Side-chain substitutions in a minibinder against an Amycolatopsis acetyltransferase

Target sequence: MRTKSWGRALISLTSLVTAAGPYRADWNETHVKNPAWPPHAKFHNGQTMSLGLALGVTSLWQLWRAPSSREGLDAGAALASLYWLTQISALAYPGSKAVDPPGTAKFPQAAIAFPALAVTALGYVLERRRLTRG

Starting minibinder, 92 residues: GLSIYQRTAIAAILIANGINDDLDEEEEAVAAAGGDDAEEKMEDKEATKRFVTAIAALVVRGAAYLEEYDDNMPTSKEQLLIFNRHYGQPPP

The site on the acetyltransferase combined a largely nonpolar helical surface, running from P108 to the basic R129 and R133, with loops around T30, W37 and P101. Binder helix 2 lay along the helical surface, helix 3 met the loops, and helix 1 covered target W6 and L10. All effects on binding described here, like the structures behind them, were computed and not measured. Each design was made from and compared with the baseline, the best design up to that point, beginning with the starting sequence.

I15→L + D44→L was predicted to weaken binding. On helix 1, leucine 15 kept the contact with target W6 and added L10. On helix 2, leucine 44 could not replace the aspartate's salt bridge to target R129, and binder T48 lost its hydrogen bond to that arginine, although binder E26 formed a new bridge to it. The lost polar contacts were a plausible cause, but neither substitution was tested alone.

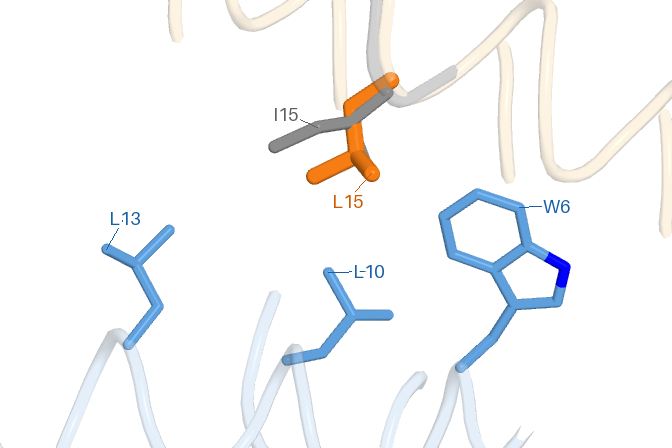
I15→L near target W6, L10 and L13, with the old side chain in gray, the new one in orange and target residues in blue. Dashes in these pictures mark polar contacts in a single prediction; only those that persist from model to model count as bonds in the text.

F83→I, on helix 3, was computed to be unfavorable. Phenylalanine had rested against target A36, W37 and D100, whereas isoleucine met T30, and binder M73 and P74 came away from target P102. The shorter, branched side chain probably could not span the target loops as the ring had.

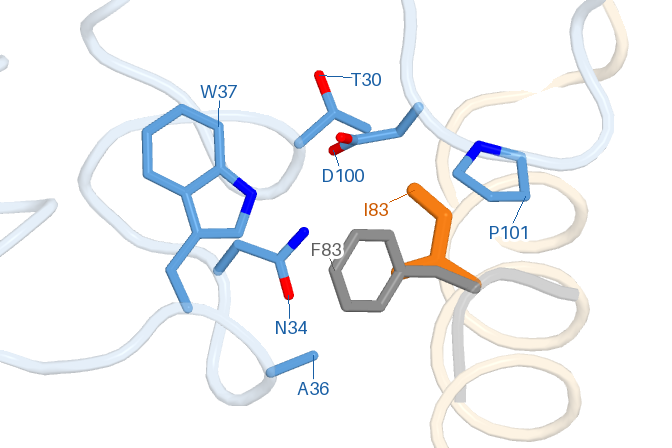
F83→I among target T30, A36, W37 and D100.

Y65→F, on helix 2, was predicted to diminish binding sharply. The tyrosine had lain against target P108 and A111, and with phenylalanine the binder could not be placed reliably. Only a hydroxyl had been removed, which suggested that it mattered, though the contacts did not show why.

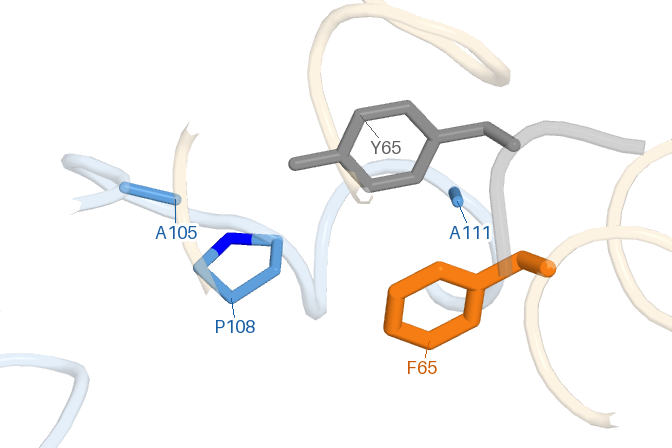
Y65→F laid onto the baseline pose, near target A105, P108 and A111.

With L80→M, on helix 3, the modelled interaction got weaker. Leucine had touched target E29, T30 and N34, while methionine kept only N34. A branched side chain may have filled this stretch of loop better than a slender, flexible one.

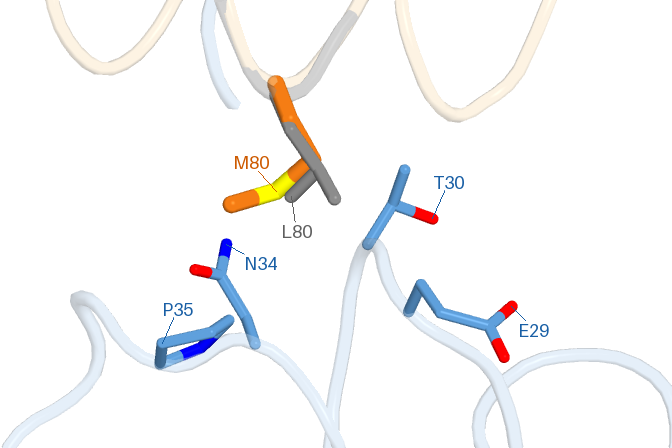
L80→M beside target E29, T30 and N34.

The L58→V + F83→M design was expected to be a weaker binder. Valine 58, on helix 2, still met target P115, but methionine 83 retained only target D100, giving up A36 and W37. Loss of the ring fitted the earlier isoleucine result, although the smaller valine could also have contributed.

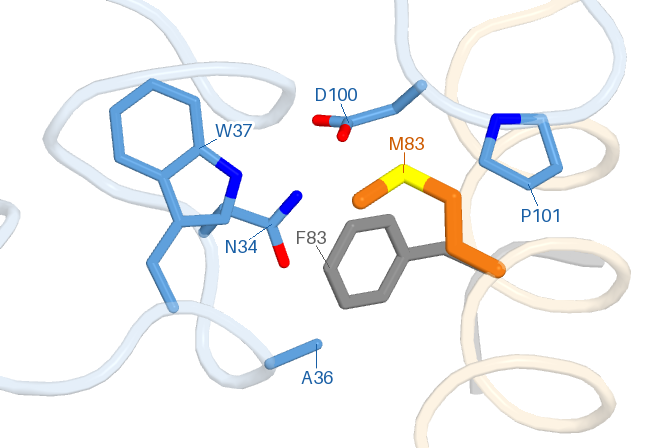
F83→M with target A36, W37 and D100.

E26→Y + G62→L was computed to be highly unfavorable. Binder E26, on helix 1, had only grazed target R133, as binder G62, on helix 2, had grazed target A111. No dependable complex emerged for the variant. Removing an acid near an arginine, or adding bulk where glycine allowed a close approach, could have been responsible.

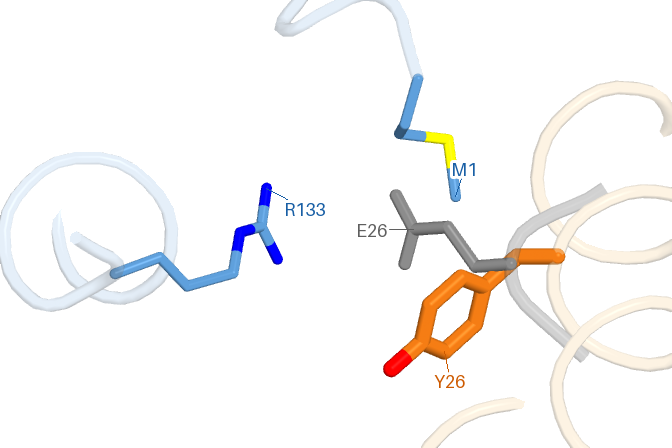
E26→Y superimposed on the baseline pose, with target M1 and R133.

I55→L left predicted binding about the same and was not carried forward. Both isomers sat on helix 2 against target A118, V119 and L122, so this nonpolar patch appeared tolerant of a shift in branching.

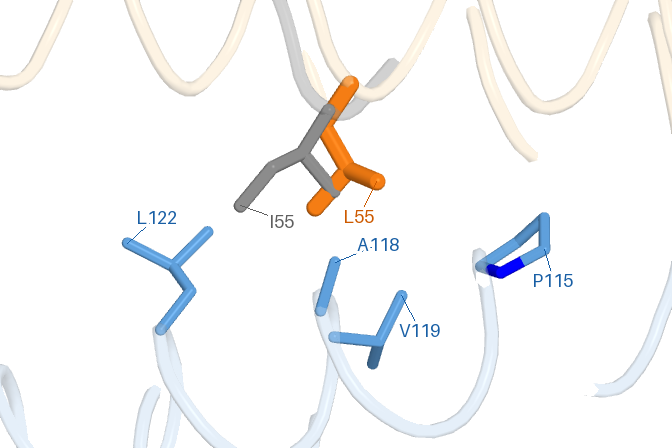
I55→L facing target A118, V119 and L122.

For G62→W + Y65→V, the modelled interaction got much weaker. Both positions had faced target A111, with the tyrosine also covering P108, and the variant's placement was uncertain. Tryptophan may have crowded the helices while valine removed aromatic packing, but their effects could not be separated.

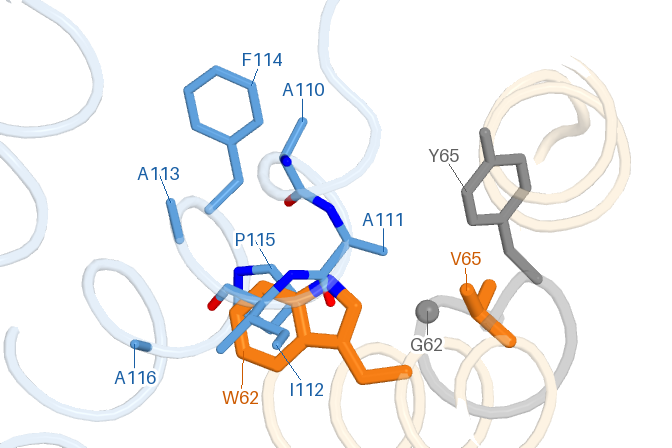
G62→W + Y65→V laid onto the baseline pose, along target A110 to A116.

L58→M was predicted to weaken binding greatly. Leucine had rested on target P115, and the methionine design had no well-defined binding arrangement. Both residues are hydrophobic, so shape or flexibility seemed the likelier issue, though the size of the effect was unexplained.

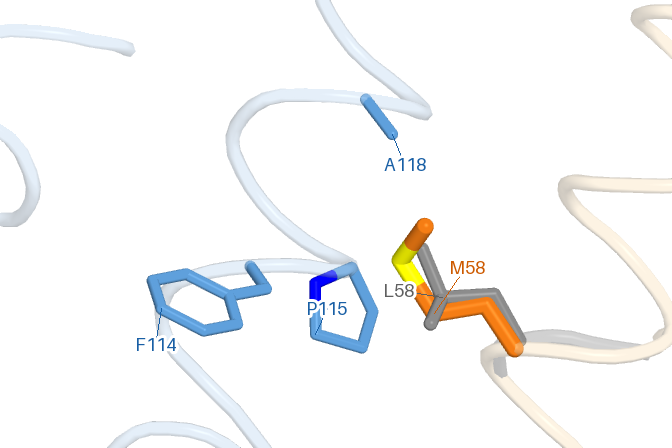
L58→M near target F114, P115 and A118.

The E26→L design was expected to be a far weaker binder. Glutamate had made only marginal contact with target R133, yet without it the binder could not be positioned with confidence. Its negative charge probably complemented the basic end of the target helix, which would also fit the design containing tyrosine here.

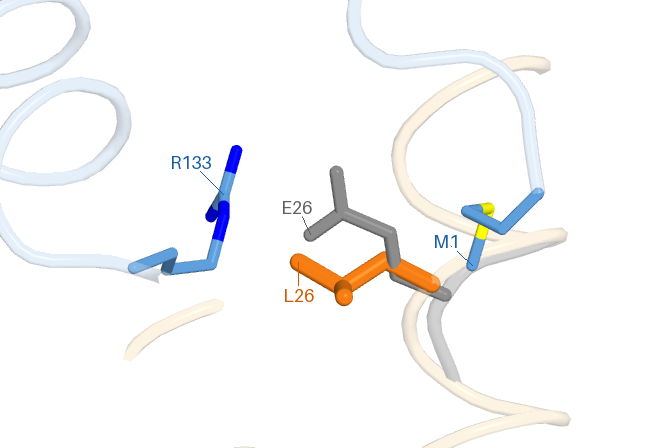
E26→L overlaid on the baseline pose, with target M1 and R133.

Y87→Q, on helix 3, was predicted to diminish binding substantially. Tyrosine had covered target P101, whereas glutamine found no lasting partner. Binder M73 and Q79 also left target P102, and binder I82 left P101. Aromatic rings pack well against proline, and this one may have held its neighbors on the loop.

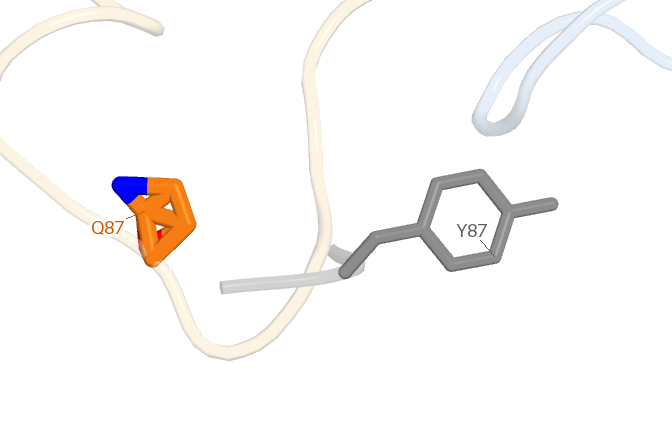
Y87→Q, with the baseline binder laid onto the new pose and no target residue close enough to draw.

F83→S was computed to be strongly unfavorable. It removed the ring that had met target A36, W37 and D100, and no trustworthy pose remained. Small, polar serine presumably replaced even less of that packing than isoleucine or methionine had.

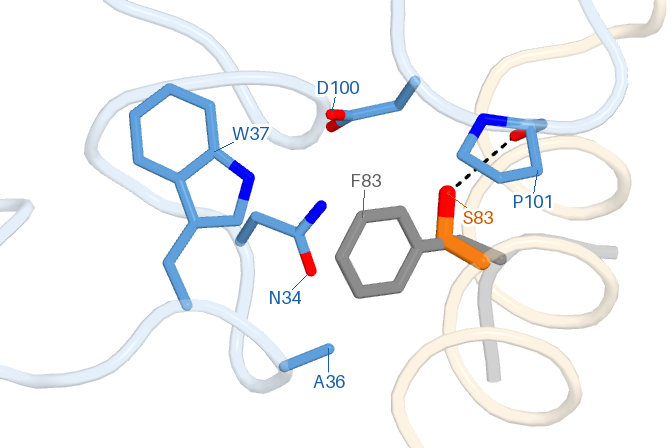
F83→S alongside target A36, W37 and D100.

With I82→A, on helix 3, the modelled interaction got far weaker. Isoleucine had spanned target P101 and P102, but alanine reached only P102. Although binder F83 picked up P101, binder M73, P74 and Q79 all lost P102, suggesting that bulk at position 82 helped seat the binder around the prolines.

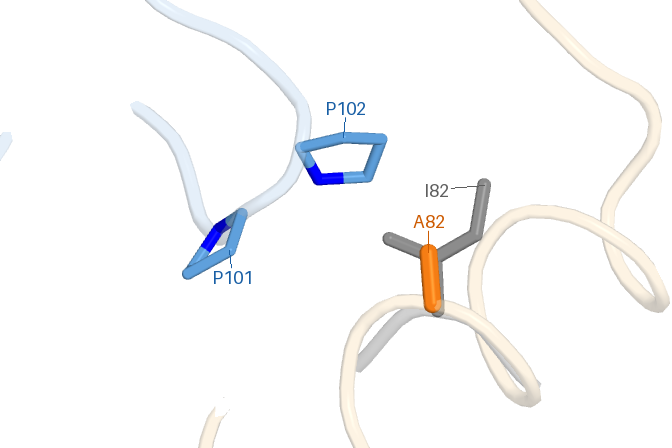
I82→A beside target P101 and P102.

Q89→L, in the loop after helix 3, was predicted to strengthen binding and became the new baseline. Glutamine had lacked a consistent target contact, and leucine only brushed target A36. Elsewhere, binder E26 gained a salt bridge to target R129, binder F51 reached target A121, and binder K45 no longer sat close to the like-charged target R133. The hydrogen bond from binder T48 to target R129 and the contact of binder I82 with target P101 were lost. A nonpolar residue may have suited the surface near A36, but so light a touch did not fully explain the gain.

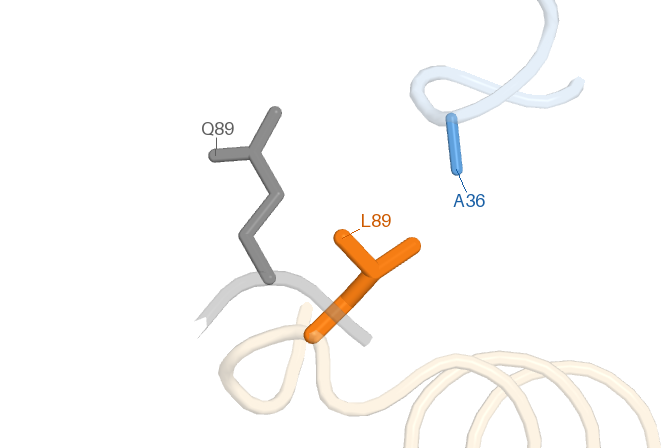
Q89→L near target A36, with the earlier binder laid onto the new pose.

Against that baseline, D22→T + Y69→F was predicted to weaken binding severely. On helix 1, threonine 22 preserved a hydrogen bond to target W6 but lost the aspartate's packing and salt bridge with target R2, its partner in this baseline in place of K4. On helix 2, phenylalanine 69 still met target P108. Binder F51 also lost target A121, and binder L80 lost target T30. The missing charge was a likely factor, though a role for the tyrosine hydroxyl could not be excluded.

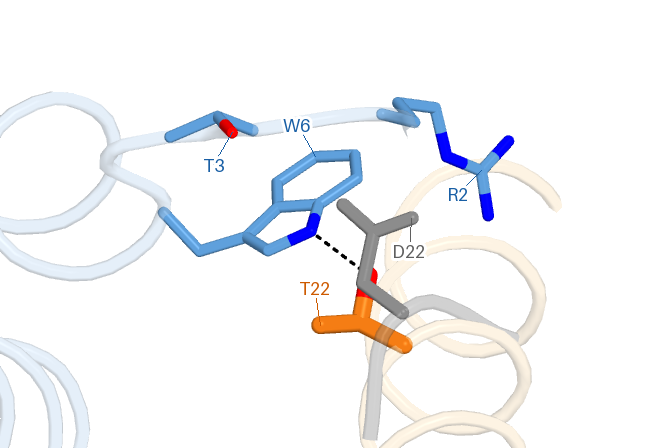
D22→T with target R2, T3 and W6.

I55→T was predicted to boost binding and joined Q89→L in the baseline. Threonine maintained the contacts with target A118, V119 and L122, while binder L58 additionally reached target F114. Since the equally sized leucine had made little difference in place of isoleucine, the smaller threonine may have let the helices settle closer.

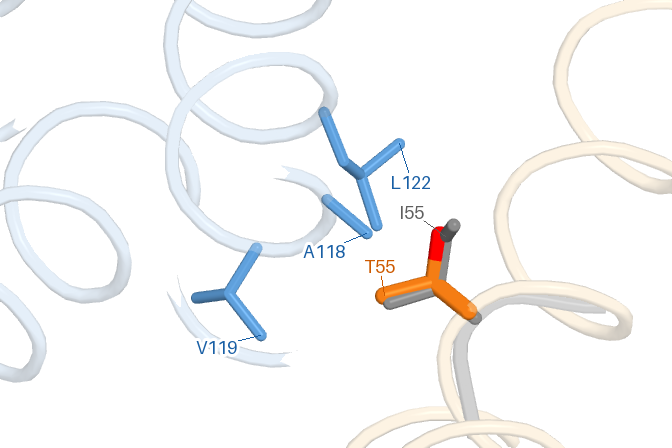
I55→T opposite target A118, V119 and L122.

K45→I + S76→V was computed to be favorable, and both substitutions were kept. Position 45, on helix 2, skimmed target R129 before and after. On helix 3, serine 76 had lightly touched target T30, and valine lightly touched E29 as well. Removing a positive charge near the arginine or adding nonpolar surface by the loop might have helped, but the contacts changed too little to say.

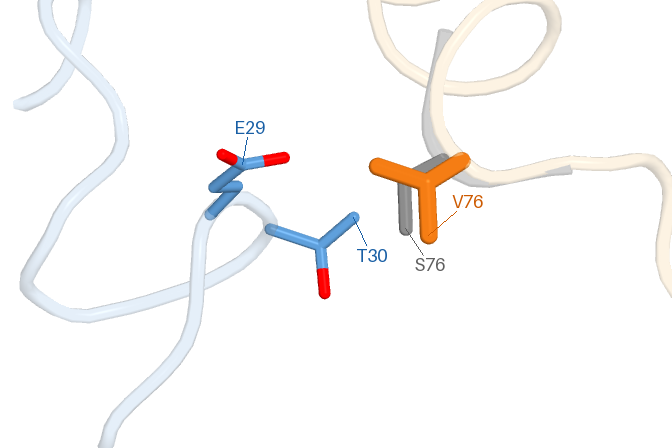
S76→V next to target E29 and T30.

The best design overall carried K45→I + I55→T + S76→V + Q89→L and was expected to be a much stronger binder than the starting design.

Final sequence: GLSIYQRTAIAAILIANGINDDLDEEEEAVAAAGGDDAEEKMEDIEATKRFVTATAALVVRGAAYLEEYDDNMPTVKEQLLIFNRHYGLPPP

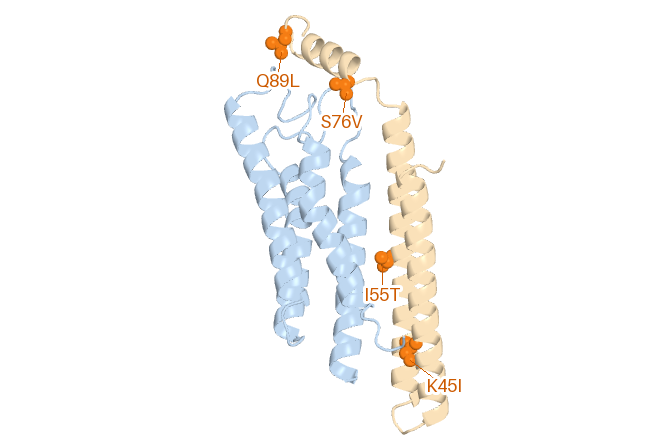
The whole final complex, with the target in pale blue, the binder in pale orange and the side chains that differ from the start as orange spheres.

For this target, the predictions favored a closely fitted, mostly nonpolar interface with acids at its edge. At the target loops, they preferred aromatic binder residues F83 against target A36 and W37 and Y87 against target P101, supported by the branched binder residues L80 and I82. Along the target helix, they favored binder L58 and Y65, with threonine preferred to isoleucine or leucine at 55. Binder F51, V52 and L66 also lined this surface but were never varied. Acids at binder positions 22, 26 and 44 suited the target's basic residues, though only 26 was tested alone. At the margins, the predictions favored leucine at 89 and, as a pair, isoleucine at 45 and valine at 76. They argued against removing those acids or rings, dropping the hydroxyl at 65, shortening the side chain at 82, exchanging leucine for methionine at 58 or 80 and, on the evidence of paired substitutions only, replacing glycine 62 with a bulky residue.